Scientist: The target is a Panagrolaimus protein containing a neurotransmitter-gated ion-channel ligand-binding domain: MFLLIFFITAFLAFSNANEDEQRLYADLLNNYNALERPVENSSEALVVKVRLFMQQIVDVDEKNQMVQINAWIRYIWFDYKLKWDPSDYGGITDVRFPGSLDQIWKPDVLLYNSADENFDTTFKSNQLVYHTGEVNWIPPGILKFTCPMVVSNLI

The starting design is an 88-residue minibinder: SSGINVFEITPFEKDGKLMMEIEFVANGKKYIAEPSEDSAKILIAILNPDNDDDELFLIIYPDGSLSLALKDKDGNVYELPLIEEEKQ

This is the structural model for those sequences.
Amino acid sequence: MFLLIFFITAFLAFSNANEDEQRLYADLLNNYNALERPVENSSEALVVKVRLFMQQIVDVDEKNQMVQINAWIRYIWFDYKLKWDPSDYGGITDVRFPGSLDQIWKPDVLLYNSADENFDTTFKSNQLVYHTGEVNWIPPGILKFTCPMVVSNLI
Amino acid sequence: SSGINVFEITPFEKDGKLMMEIEFVANGKKYIAEPSEDSAKILIAILNPDNDDDELFLIIYPDGSLSLALKDKDGNVYELPLIEEEKQ
Repeated sequence: MFLLIFFITAFLAFSNANEDEQRLYADLLNNYNALERPVENSSEALVVKVRLFMQQIVDVDEKNQMVQINAWIRYIWFDYKLKWDPSDYGGITDVRFPGSLDQIWKPDVLLYNSADENFDTTFKSNQLVYHTGEVNWIPPGILKFTCPMVVSNLI
Repeated sequence: SSGINVFEITPFEKDGKLMMEIEFVANGKKYIAEPSEDSAKILIAILNPDNDDDELFLIIYPDGSLSLALKDKDGNVYELPLIEEEKQ
């Protein structure tokens, strides 16, 4: 009797953990419109934090006062519709959405590199959503940008 | 060159003013910005991305207009409006 009760309890706990993640995805996407800016008031601006990670300086053109820099960009924003209480979902604190599937809102100025057919499933290629509603995304690829070198403006 | 999208900032002069063309390659749109003394700090922050004291933002307004913004360690905010260039 007691041993059977123990096995039943352990089995139910294991089954609920698998169902918790599936239910979380379903609940988050229920009535979710990925085209709508995730702001509670439609008159508010959405603020996306941008973190540049310089990979290398590629070219310094002193004649034209130009610098070419390779960098990758982390985008961080808050989506109030993507919050949950981990205690309601088996202790799950974060989930991932493939950026290529457009399941959640993302800035339309972000770059998608479709030439990368070996899609990287690491953190850099997925939209990582925390239970607080924070979204982190590092689009695949390396971004180049060219900036003027104004000597008086560079310390 | 291997399919990496490019975010480009290209300076140019118009009517004696320093201007910036900003291109987001994936959507093909170009934006023009006129730096000021206050907004020049945004360009310096872009060139020094490992500075943890400054925070860089993209602001997306309800009408779809964009700005770059910098918040420094003292909480001061500097904004550079991005004006969409009509027709490539």

How does it sit?

Colleague: Every structure and binding effect here is computed, not measured. Binder strand 1 pairs with the target backbone at K144 and T146, and strand 4 with target L46, V48 and V50. The binder's helix rests against target F145.

Scientist: Does E8T hurt binding?

Colleague: No, it is predicted to help, and it becomes the running best. Either residue only grazes target K144, so the direct contacts don't explain the gain. Threonine's preference for strands may steady strand 1.

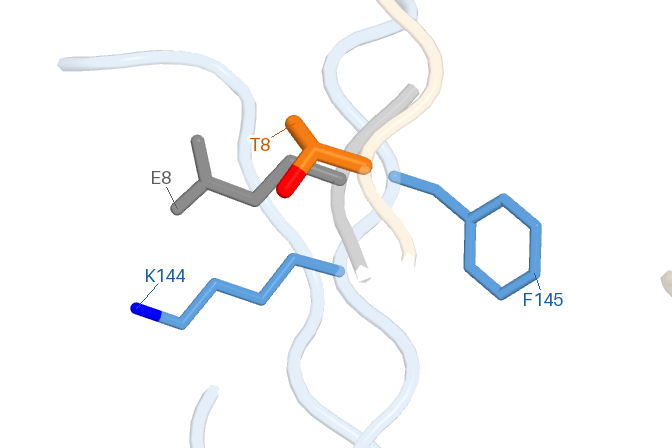
E8T near target K144 and F145, with the old side chain gray, the new one orange and target residues blue. Throughout, dashed lines are the polar contacts of just the one model drawn; the text counts only contacts that most of the models share.

Scientist: Does adding V6E+F7V+N27A tend to improve or spoil binding?

Colleague: It improves predicted binding, and all three carry forward. In the binder's loops, E6 adds a salt bridge to its packing against target K144, and A27 settles against target V109, which asparagine only brushed. On strand 1, V7 keeps its backbone bonds and meets target I73 as well as L143. No single mutation can take the credit.

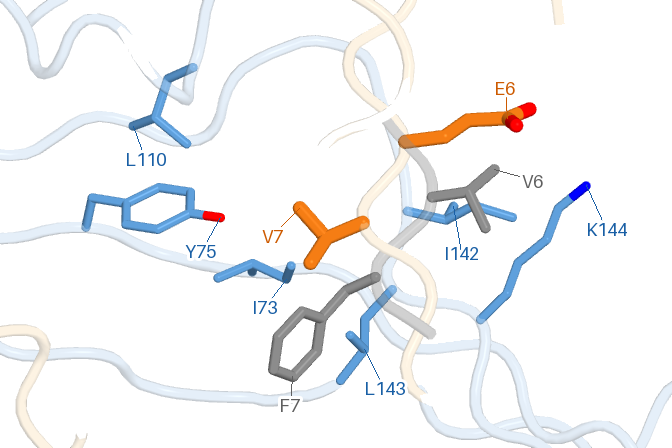
F7V and V6E near target I73, L143 and K144.

Scientist: Is the L58I version a better binder than the running best?

Colleague: No, it is predicted to be poorer. On strand 4, isoleucine keeps the backbone bond to target V48 and adds packing with V50, V109 and L110. But the binder shifts, losing backbone bonds to target P140 and I142. Branching close to the backbone may fit awkwardly here.

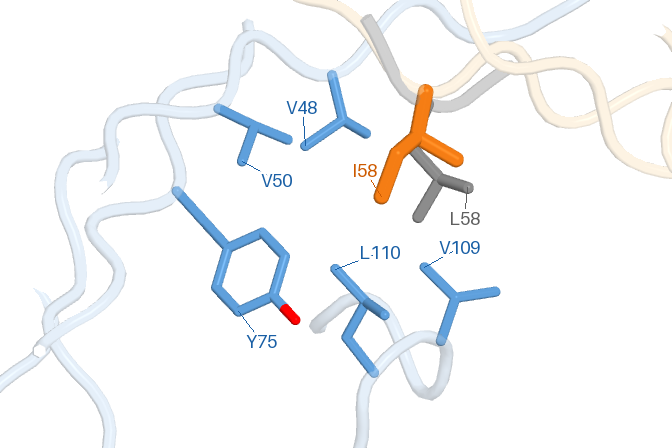
L58I among target V48, V50, V109 and L110.

Scientist: What verdict would you give N5S?

Colleague: Unfavourable; modelled binding goes down. This loop residue keeps its backbone bonds to target P140 and I142 but loses contact with L110, perhaps because serine is too short.

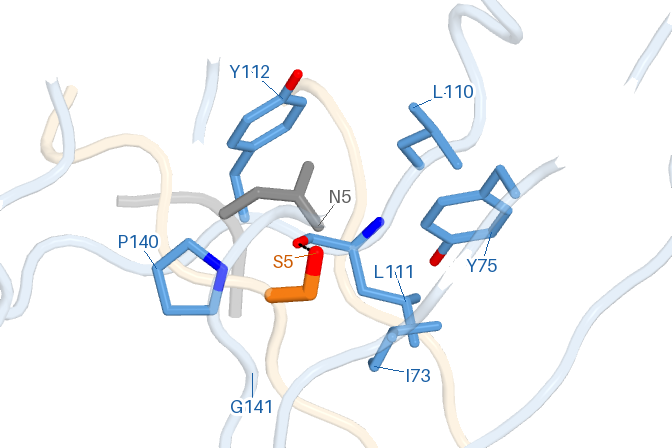
N5S near target Y75, L110 and P140.

Scientist: Does P11D+F57I+I60Q hurt binding?

Colleague: Yes, it is predicted to hurt. On strand 1, D11 keeps target C147 but loses F145 and T146. On strand 4, I57 loses target K49, and Q60 packs against target R37 instead of W105 and P107. Polar side chains probably suit those nonpolar rings poorly, though the three effects can't be separated.

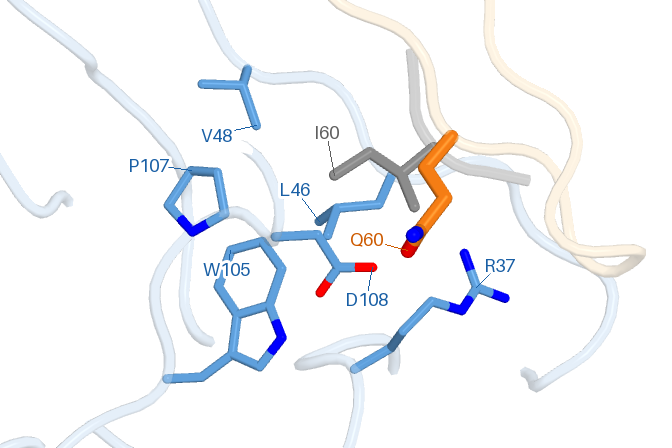
I60Q near target R37, W105 and P107.

Scientist: Tell me whether E6Y improves or spoils binding.

Colleague: It spoils predicted binding badly. Tyrosine lies against target L143 and K144 but cannot form the salt bridge. The binder also moves and loses backbone bonds to target P140 and I142, which may outweigh the added packing.

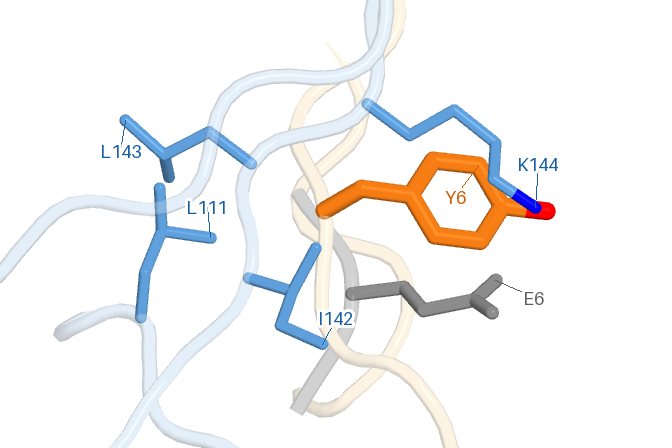
E6Y near target L143 and K144, with the old binder laid onto the new pose.

Scientist: Does E6D+L47Q+I60T make a better binder than the running best?

Colleague: No, a far poorer one is predicted. It has no reliable placement, so its contacts are unknown. The mutations shorten the acid that reaches target K144, put a polar helix residue where leucine meets target F145 and V150, and shrink the side chain covering target W105 and P107. Any could contribute.

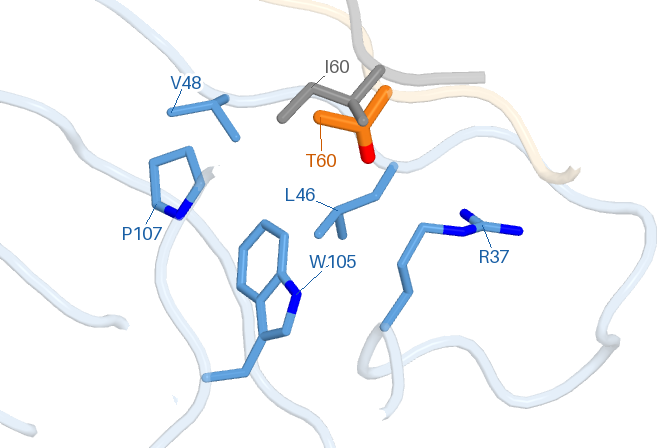
I60T with target L46, W105 and P107.

Scientist: What is your verdict on V7E+F57Y+I60M?

Colleague: Strongly unfavourable; computed binding falls sharply. Binder Y57 and M60 keep their predecessors' partners, but E7 loses target I73, L143 and its backbone pairing as the pose shifts. A charge in that hydrophobic spot is a plausible cause, though it isn't tested alone.

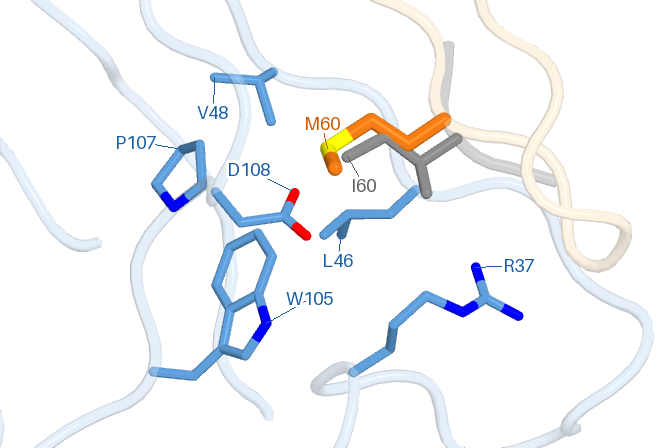
I60M beside target L46, W105 and P107.

Scientist: Does P11G+F24M+A27L hurt binding?

Colleague: Yes, severely, in the prediction. Binder G11 gives up proline's packing against target F145, T146 and C147. On strand 2, M24 keeps target V109 and adds L110, but binder L27 finds no stable partner, and binder K29 loses its salt bridge to target D108. The damage may come from several places.

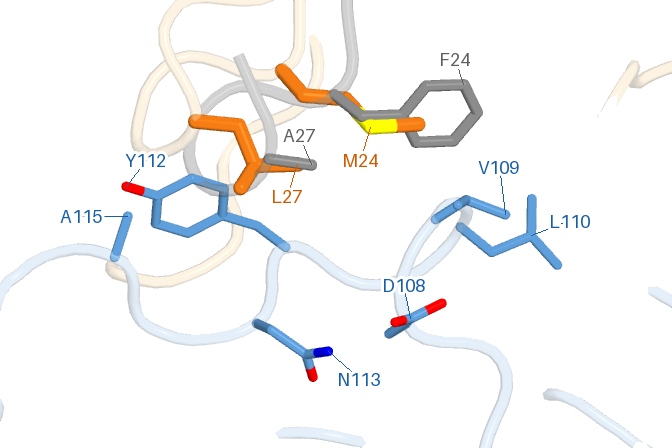
A27L and F24M near target D108, V109 and L110.

Scientist: Does A27Y tend to improve binding or spoil it?

Colleague: It is expected to spoil it greatly. Tyrosine still touches target V109, but the bridge from binder K29 to target D108 disappears, as it does in the step with leucine here. This loop may have room for only a small residue.

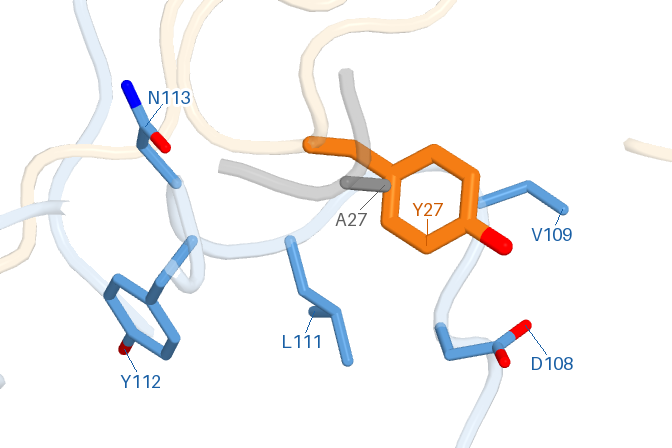
A27Y near target D108 and V109.

Scientist: Is F24K+L58I+I59A+I60L better than the running best?

Colleague: No, it is a much poorer predicted binder, with no dependable pose to interpret. Lysine brings a charge where phenylalanine meets target V109, and three consecutive strand 4 residues change beside target A45, L46 and V48. L58I is unfavourable alone, but the others' shares are unknown.

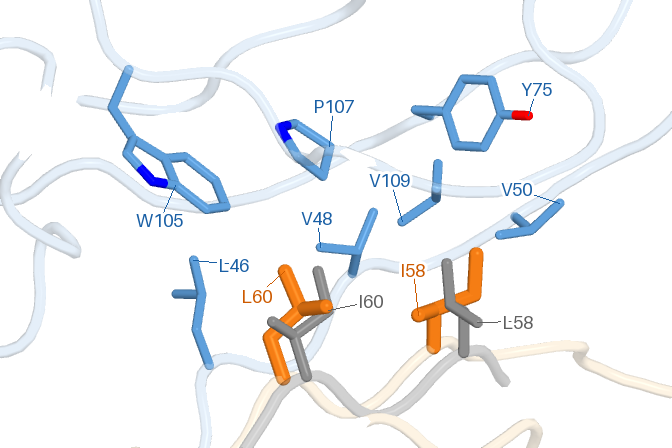
I60L and L58I with target V48, W105 and P107.

Scientist: How would you judge E6P?

Colleague: Very unfavourable; predicted binding drops steeply. Proline trades packing and a salt bridge with target K144 for contact with L143. The binder shifts, losing backbone bonds to target P140 and I142. Proline's rigid ring may distort the approach to strand 1.

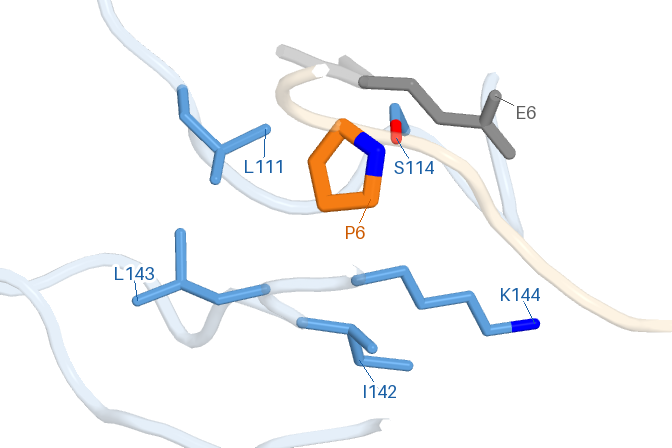
E6P near target I142, L143 and K144, with the old binder laid onto the new pose.

Scientist: Does F57Y alone hurt binding?

Colleague: Yes, it lowers modelled binding. Both rings lie against target V47 and K49, so the local contacts offer no explanation. Elsewhere, binder I9 loses target L143, and binder L43 loses target F145.

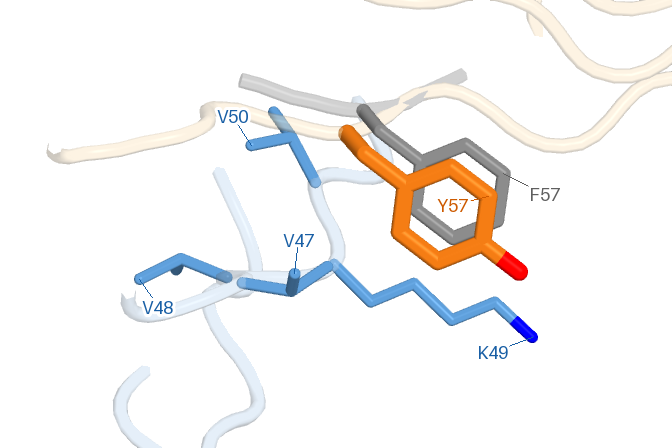
F57Y beside target V47 and K49.

Scientist: Would S2D+M20F+P49G+L56M improve or spoil binding?

Colleague: It improves predicted binding and becomes the running best. On strand 4, M56 keeps its backbone bond and packing with target V50 and also reaches L52, which binder position 49 releases on becoming glycine. Binder F20 only skims target F145, and binder D2 has no lasting contact. The helix gains contacts with target Q55, I69 and L143. Methionine's reach or a more flexible loop might help, but neither is isolated.

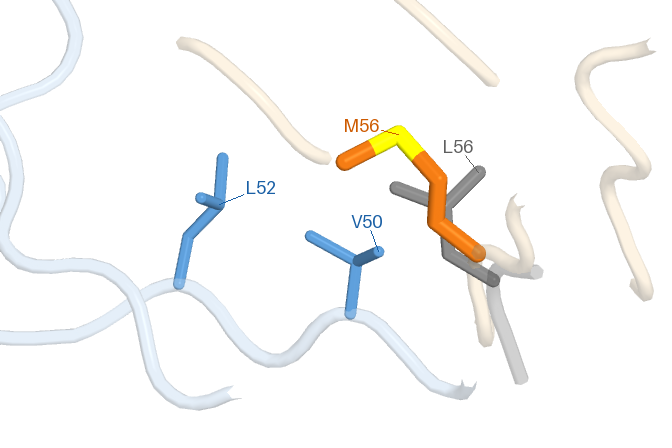
L56M beside target V50 and L52.

Scientist: Is N5Q+T8N+M56L+L80I a better binder than this running best?

Colleague: No, they are predicted to be on par, so the running best stays. Binder Q5 keeps the hydrogen bond that asparagine now makes to target Y75, and packs against Y75 and Y112 instead of P139. Binder L56 loses target L52, while binder positions 8 and 80 still make little or no contact. Gains and losses may cancel.

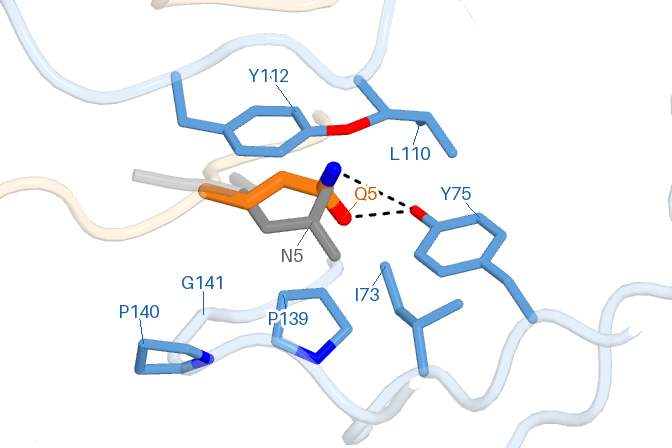
N5Q near target Y75, Y112 and P139.

Scientist: What verdict does P11S+E13K+F20L get?

Colleague: Neutral; computed binding is flat, and the mutations aren't kept. Binder S11 loses target F145 and V151, keeps C147 and gains a backbone bond to T146. Binder K13 and L20 have no consistent partners. Binder E6 loses its salt bridge but bonds to the backbone of target I142, suggesting that the bridge is replaceable.

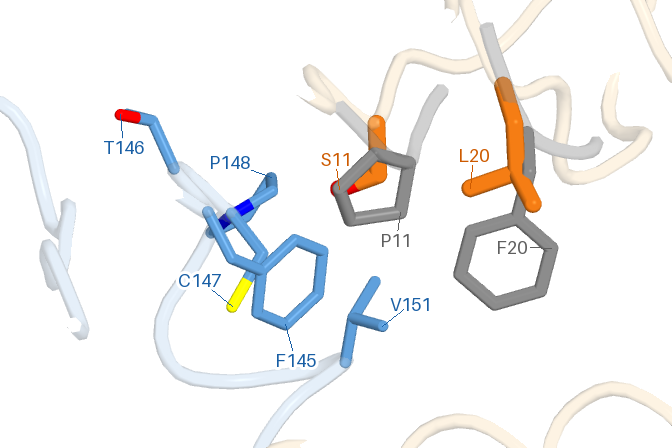
P11S and F20L near target F145, T146 and C147.

Scientist: Which design is best overall?

Colleague: The one carrying S2D+V6E+F7V+E8T+M20F+N27A+P49G+L56M. It is predicted to bind far better than the start, with a confidently modelled interface: SDGINEVTITPFEKDGKLMFEIEFVAAGKKYIAEPSEDSAKILIAILNGDNDDDEMFLIIYPDGSLSLALKDKDGNVYELPLIEEEKQ

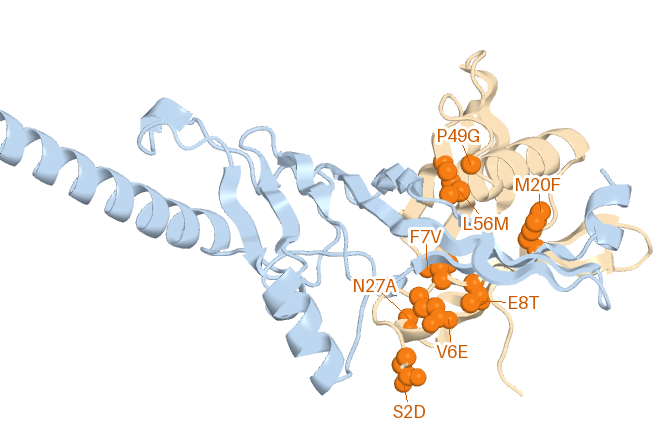
The final complex, with the target pale blue, the binder pale orange and side chains that differ from the start as orange spheres.

Scientist: What does this target want from a binder?

Colleague: The predictions favor backbone pairing along two target edges: P140 to T146 with binder strand 1 and its preceding loop, and L46 to V50 with strand 4.

Along the first, they favor an amide at binder position 5 near target Y75, glutamate at 6 near target K144, threonine at 8, and hydrophobic residues at 7 and 9 against target L143. Along the second, they favor methionine or leucine at binder position 56, phenylalanine at 57, leucine at 58, and isoleucine at 60 over target W105 and P107. Binder F24 and a small A27 cover target V109, nonpolar helix residues cover target F145, and binder E55 pairs with target K49.

In the binder, they disfavor serine at 5, tyrosine or proline at 6, bulk at 27, and even the conservative F57Y and L58I. Charge at 7 or 24 and polar residues at 47 or 60 also look risky, though that evidence comes only from combined mutations. Extra packing is not expected to pay when it pulls the backbone pairing apart.